Interviewer: The target is a bacterial RES domain-containing protein.

Target sequence: MPVAWRIVPPSRVADAFSGEGARLFGGRWNPVGVPVVYAAESKALAALEILVHVDDAELLGDYLCMPVSFDKRMLSVLGFEDLPGDWRDCPPPASTQGLGDRWVRGQSSVVLEVPSVLIPGESNYLINPRHPNFGKLRIGAPEPFEFDPRLLK

Starting binder: DPIKRASIAEFQRFLDERIPPELARFLKRRLGRIFVRYAGLRDGLPPAEKRRRLARQTEVFQGMARRAAALYERGEFDRDYFLDPLRY

A model of the two together, with the target as the first chain:
Amino acid sequence: MPVAWRIVPPSRVADAFSGEGARLFGGRWNPVGVPVVYAAESKALAALEILVHVDDAELLGDYLCMPVSFDKRMLSVLGFEDLPGDWRDCPPPASTQGLGDRWVRGQSSVVLEVPSVLIPGESNYLINPRHPNFGKLRIGAPEPFEFDPRLLK
Amino acid sequence: DPIKRASIAEFQRFLDERIPPELARFLKRRLGRIFVRYAGLRDGLPPAEKRRRLARQTEVFQGMARRAAALYERGEFDRDYFLDPLRY
Repeated sequence: MPVAWRIVPPSRVADAFSGEGARLFGGRWNPVGVPVVYAAESKALAALEILVHVDDAELLGDYLCMPVSFDKRMLSVLGFEDLPGDWRDCPPPASTQGLGDRWVRGQSSVVLEVPSVLIPGESNYLINPRHPNFGKLRIGAPEPFEFDPRLLK
Repeated sequence: DPIKRASIAEFQRFLDERIPPELARFLKRRLGRIFVRYAGLRDGLPPAEKRRRLARQTEVFQGMARRAAALYERGEFDRDYFLDPLRY
């Protein structure tokens, strides 16, 4: 049974799986207006995704780690042949945003595995909160998560 | 690299001139670092291609800032929502 991980501030626990931030601002795999939940294949990857975008003050803040587990039949994997050539671009390109939009609208799966831009060979999971089977995901209880002080620079 | 420095300066001026001051300070920390890092496009690009990519980058980042500002002025901007998708 696959497990994905989100690390969130305490204020976001109640709606950690709403996709509201992505809906409001867009992300790599969704345009503005489309809710998508982003999660990582491991706690370590989830932590790295935060680490590369925050300053030292935010690393000292409180965080919570939330697992979500699901039947592998609920998971689709983005094939390398479908990956747009500019998928690693920053800012996130229209190509990857359009791919995620079509996946959400098409409702072919509740979870989509995509490659991590940050760590080659590792994956992030996209979760479609509008999917009819979204309620079948098993969202675990939040656990305290603290960045090790040696990560401070 | 004068092309890169010009693009960075343009984005920072946009934040200073077009974005409410409190939000501009927040966006400088979060988008400014990303903008600077991605303005370091791969070596060997032809100058015309470099300018084209930096112009596209500037337009996208300014759009992100304008969207944040619109929400901010309505009292609807939440920094944690903004940061969440930015991480991936």

Designer: Every structure here, and every gain, loss or tie, is computed rather than measured.

Interviewer: Binder Y38, in helix 2, rests against target C90. Is predicted binding better after Y38P, or not?

Designer: Not better; about the same. Proline makes no lasting contact, but binder I34 and Q57 pick up target C90, which may compensate. The start remains the running best.

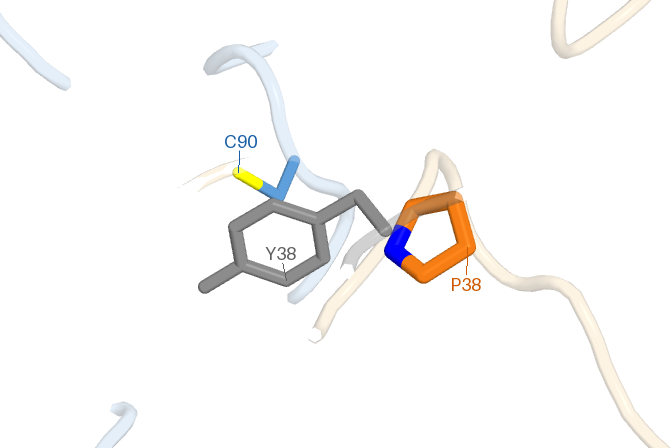
Y38P beside target C90, with the old side chain gray, the new one orange and target residues blue. The close-ups each come from a single predicted structure, whose polar contacts are dashed; the description keeps to bonds found in a majority of the models.

Interviewer: Binder I34, also in helix 2, touches target H53. Which way does I34R shift affinity?

Designer: Downward, by prediction. Arginine keeps that contact, hydrogen-bonds to the backbone of target V52 and forms a salt bridge with target D55. However, binder R29 changes partners and binder R30 loses a bridge, so the added charge may unsettle its neighbors.

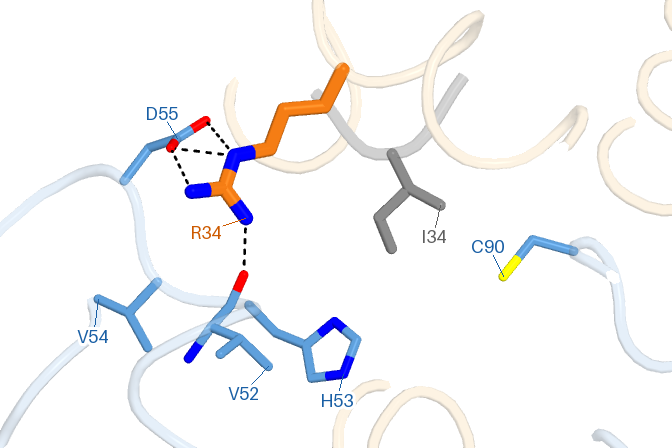
I34R with target V52, H53 and D55.

Interviewer: In helix 4, binder F82 lies against target F25. Does the F82I variant hold on as well?

Designer: Yes, and it's predicted to hold better. Isoleucine still meets target F25, and a smaller, branched hydrophobe may fit that ring more comfortably, though contacts also shift elsewhere. F82I enters the running best.

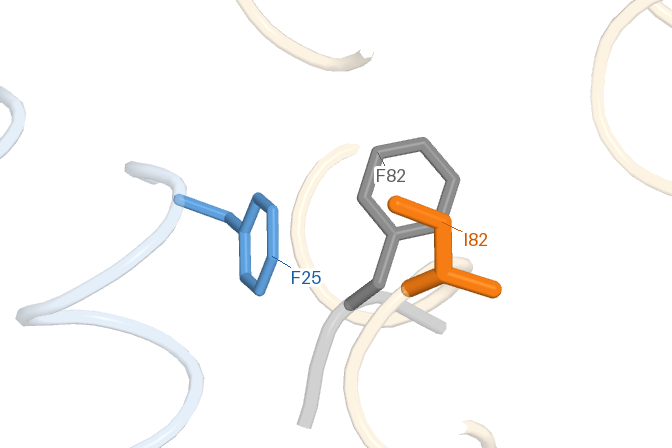
F82I beside target F25.

Interviewer: The binder's terminal Y88 touches target Y38, E49 and N124, and its backbone hydrogen-bonds to target R28 and E49. Is binding better after Y88A?

Designer: No, it's modelled as about equal. Alanine keeps only the backbone bond to target R28, which suggests the ring adds little despite its contacts.

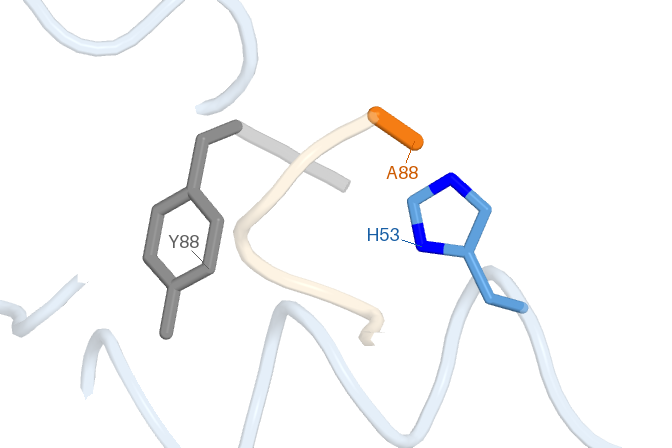
Y88A with target H53, the old binder overlaid on the new pose.

Interviewer: Binder R56, in helix 3, hydrogen-bonds to the backbone of target P92. Predict the direction for R56M.

Designer: Neither direction; expected affinity hardly moves. Methionine finds no stable partner, so that bond seems dispensable.

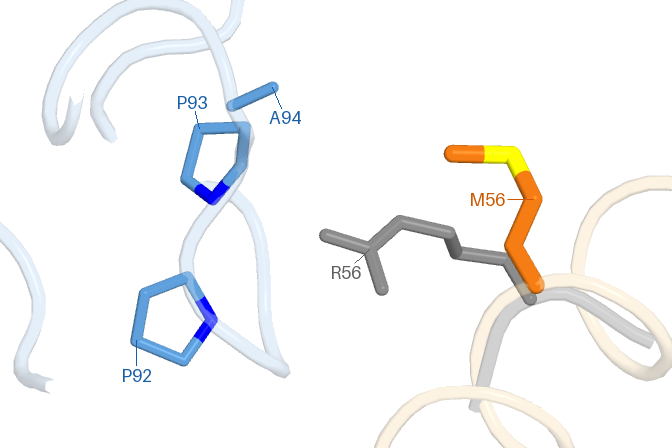
R56M near target P92, P93 and A94.

Interviewer: Binder R30, in helix 2, leans on target L59. Does the R30V variant keep its grip?

Designer: Yes, and the predicted grip improves, so R30V joins F82I in the running best. Valine only grazes target L59, which doesn't explain the gain. The benefit may be indirect, as binder L41 now reaches target C90 and binder Y81 hydrogen-bonds to target R12.

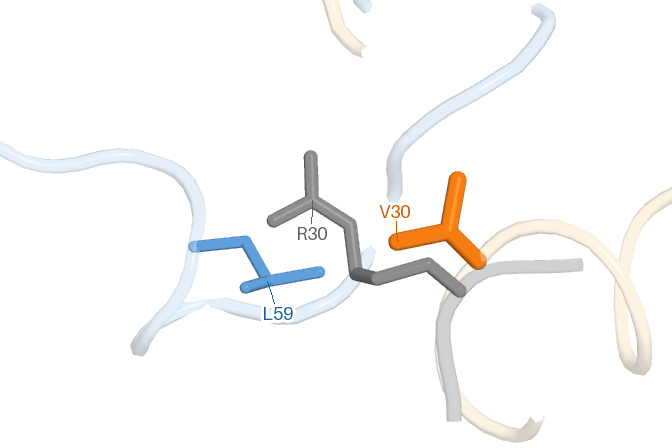
R30V beside target L59.

Interviewer: That Y81, in helix 4, hydrogen-bonds to target D15 too, and lies across target R12, E20, G21 and L24. Does Y81I improve binding?

Designer: No, computed binding is much the same. Isoleucine loses both hydrogen bonds but still touches target R12, E20 and G21, which may be enough.

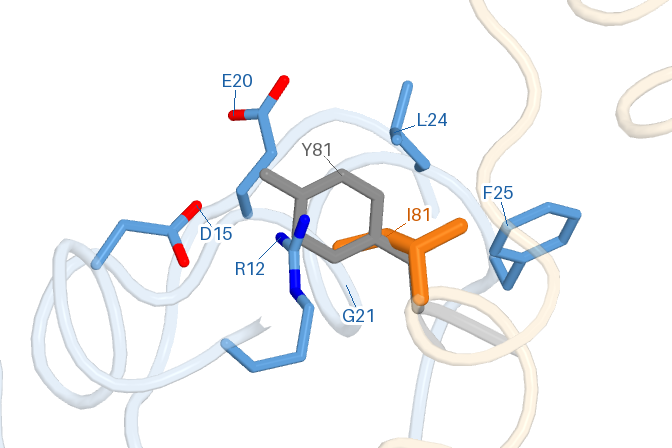
Y81I among target R12, D15, E20, G21 and L24.

Interviewer: Binder P85, in the same helix, has no consistent target contact in the running best. Where does P85A send affinity?

Designer: Upward, in the prediction. Alanine settles against target F25. It also restores the backbone NH that proline lacks, possibly steadying the helix. The running best now carries P85A as well.

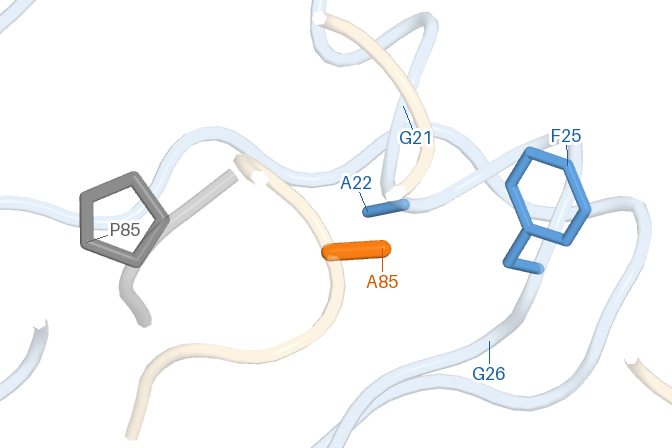
P85A with target G21, A22, F25 and G26, the old binder overlaid on the new pose.

Interviewer: Back to binder Y81 and its hydrogen bonds to target R12 and D15. Does the Y81R variant hold on as well?

Designer: Yes, about as well, as modelled. Arginine preserves the packing and forms a salt bridge with target D15, but sits close to the positive target R12. Attraction and repulsion may cancel.

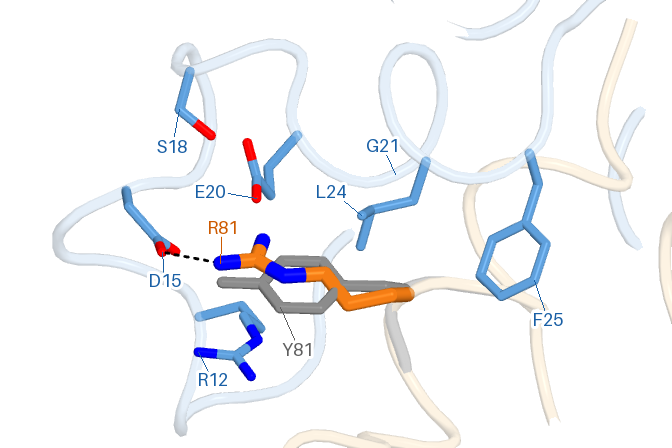
Y81R among target R12, D15, E20, G21 and L24.

Interviewer: Binder Q57, in helix 3, sits against target P91. Is binding better after Q57Y, or not?

Designer: Not. It's predicted to be worse. Tyrosine touches both target C90 and P91, but binder Y38 loses its hold on target H53 and P91. The bulky ring may be crowding out a neighbor.

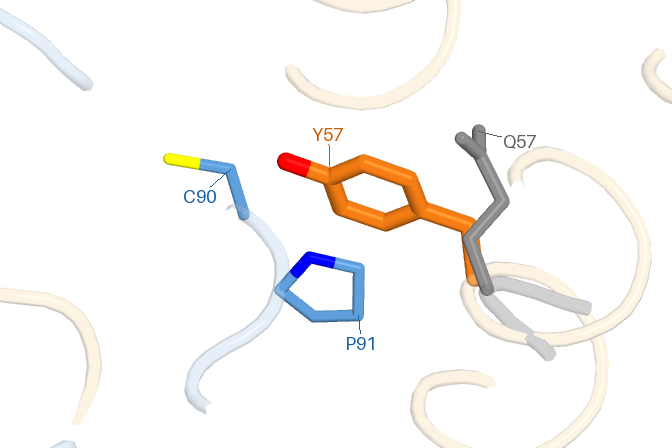
Q57Y beside target C90 and P91.

Interviewer: Y81D puts an acid in place of the binder tyrosine that bonds to target R12 and D15. Which way does affinity go?

Designer: Neither way, by prediction. Aspartate pairs with target R12 and touches target G21 and L24, while binder D80 loses its hydrogen bond to target S11. With both charges and some nonpolar surface on offer, this patch seems able to accommodate very different side chains.

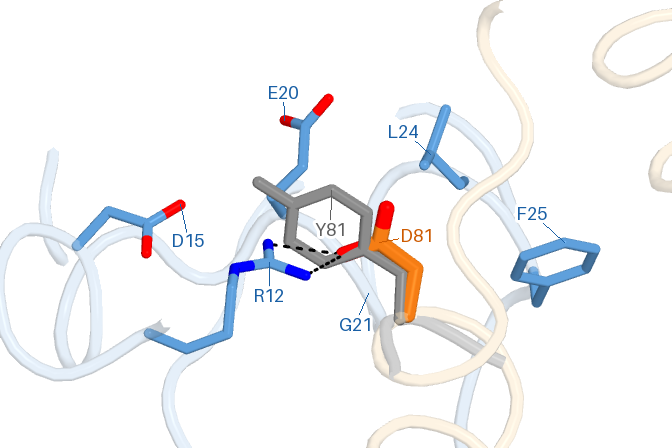
Y81D among target R12, D15, G21 and L24.

Interviewer: Binder D84, in helix 4, forms a salt bridge with target R6. Does the D84S variant hold on as firmly?

Designer: No, it's expected to hold less well. Serine has no steady partner, and binder R87 loses its hydrogen bond to the backbone of target I7. A short, neutral side chain probably can't replace the charge pair.

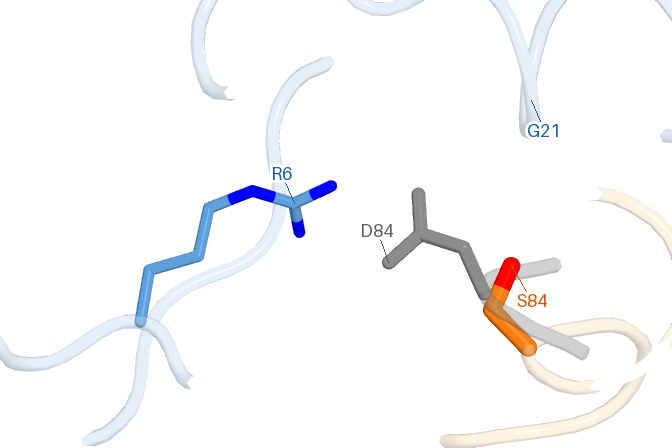
D84S with target R6 and G21.

Interviewer: Binder R33, in helix 2, has a salt bridge to target D55. Is binding better after R33V?

Designer: Not better; the prediction is essentially unchanged. Valine gives up the contact. Binder R37 also pairs with target D55 in the running best, which may make this bridge redundant.

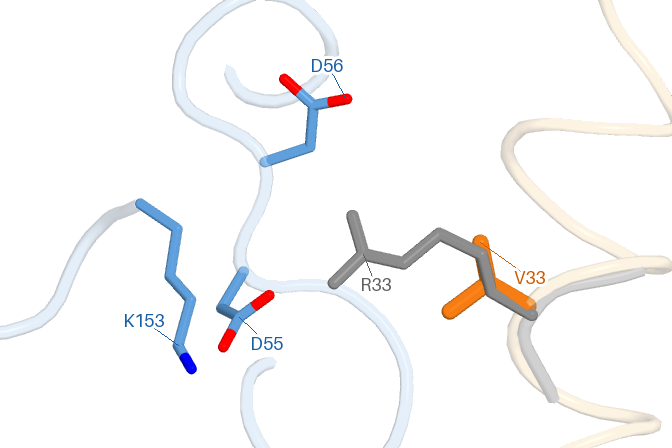
R33V near target D55, D56 and K153.

Interviewer: Binder R53, in helix 3, pairs with target D89. Does R53G move affinity up or down?

Designer: Neither; computed affinity stays about level. Glycine loses the bridge and nothing replaces it. Perhaps that pair gains little over leaving both charges in water.

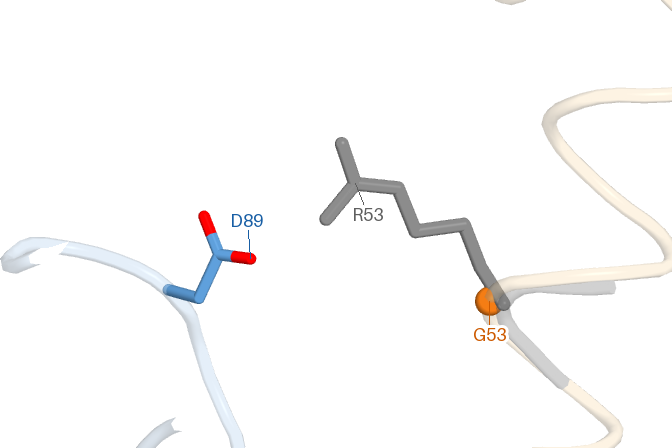
R53G beside target D89.

Interviewer: Binder R42, in helix 2, hydrogen-bonds to the backbone of target C90. Does the R42L variant hold on as well as before?

Designer: Yes, about as well, by prediction. Leucine's side chain can't make that bond and finds no other lasting contact, so the bond appears to contribute little.

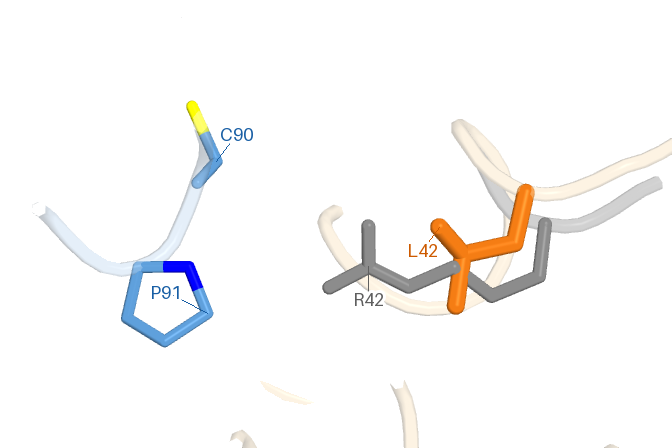
R42L near target C90 and P91.

Interviewer: Return to binder D84, the partner of target R6. Is binding better after D84G, or not?

Designer: Not. Modelled binding is weaker. The bridge disappears, binder R87 again lets go of target I7, and binder A85 leaves target F25. Glycine may loosen the helix, but since serine also does worse, the missing carboxylate is the simpler explanation.

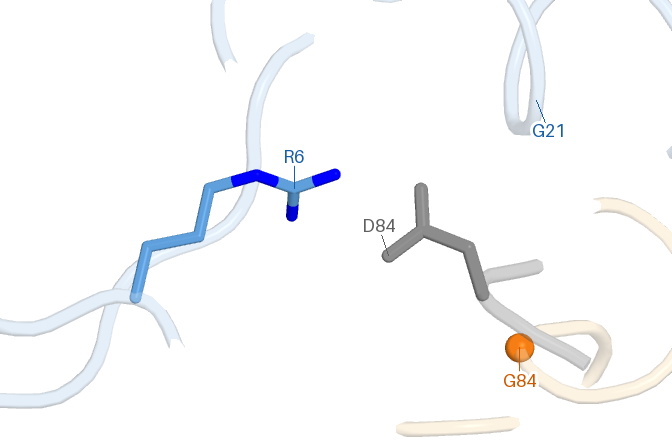
D84G with target R6 and G21.

Interviewer: Binder L86, in helix 4, hydrogen-bonds through its backbone to target H53. Predict the direction for L86H.

Designer: Downward; affinity is expected to drop. Histidine bonds to the backbone of target F25 and touches target G26 and P92, but the link to target H53 is gone. Fitting the polar ring may pull the binder's backbone out of a more favorable position.

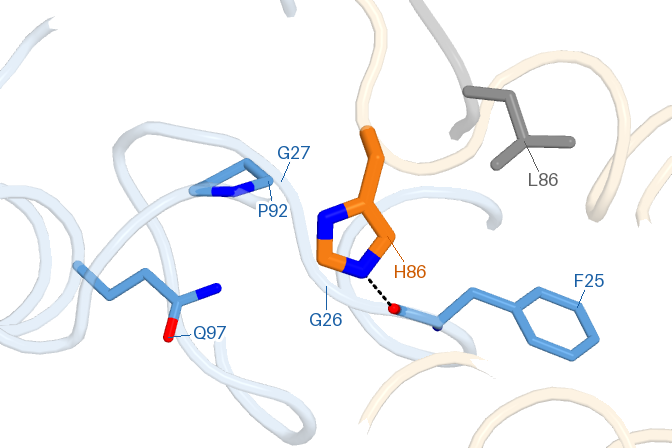
L86H with target F25, G26 and P92.

Interviewer: Which variant ranks best overall?

Designer: The one carrying R30V, F82I and P85A. It's predicted to bind far better than the start, and its interface is modelled with confidence.

Its sequence: DPIKRASIAEFQRFLDERIPPELARFLKRVLGRIFVRYAGLRDGLPPAEKRRRLARQTEVFQGMARRAAALYERGEFDRDYILDALRY

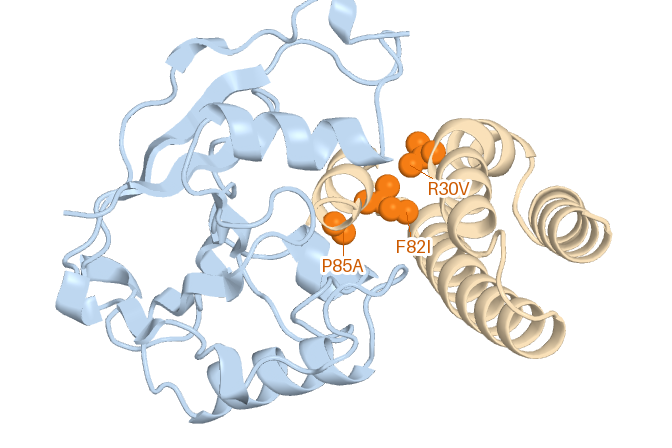
The whole final complex, with the target pale blue, the binder pale orange and side chains that differ from the start as orange spheres.

Interviewer: So what does this target want from a binder?

Designer: The predictions put most weight on binder helix 4. They favor aspartate at 84, facing target R6, and compact hydrophobes against target F25: isoleucine at 82 and alanine at 85. At 86 they prefer leucine to histidine, with the backbone bonded to target H53.

On binder helices 2 and 3, they favor valine over arginine at 30, isoleucine at 34 against target H53, and glutamine at 57 beside target P91. Binder positions 33, 38, 42, 53, 56, 81 and 88 tolerate the swaps described, though only single swaps support that, and several together might not be harmless.

The predictions argue against removing the binder's acid at 84, adding positive charge at 34, or placing a bulky ring at 57 or a polar one at 86. Those last three swaps all make new contacts yet lower predicted binding, so weigh each added contact against what it displaces.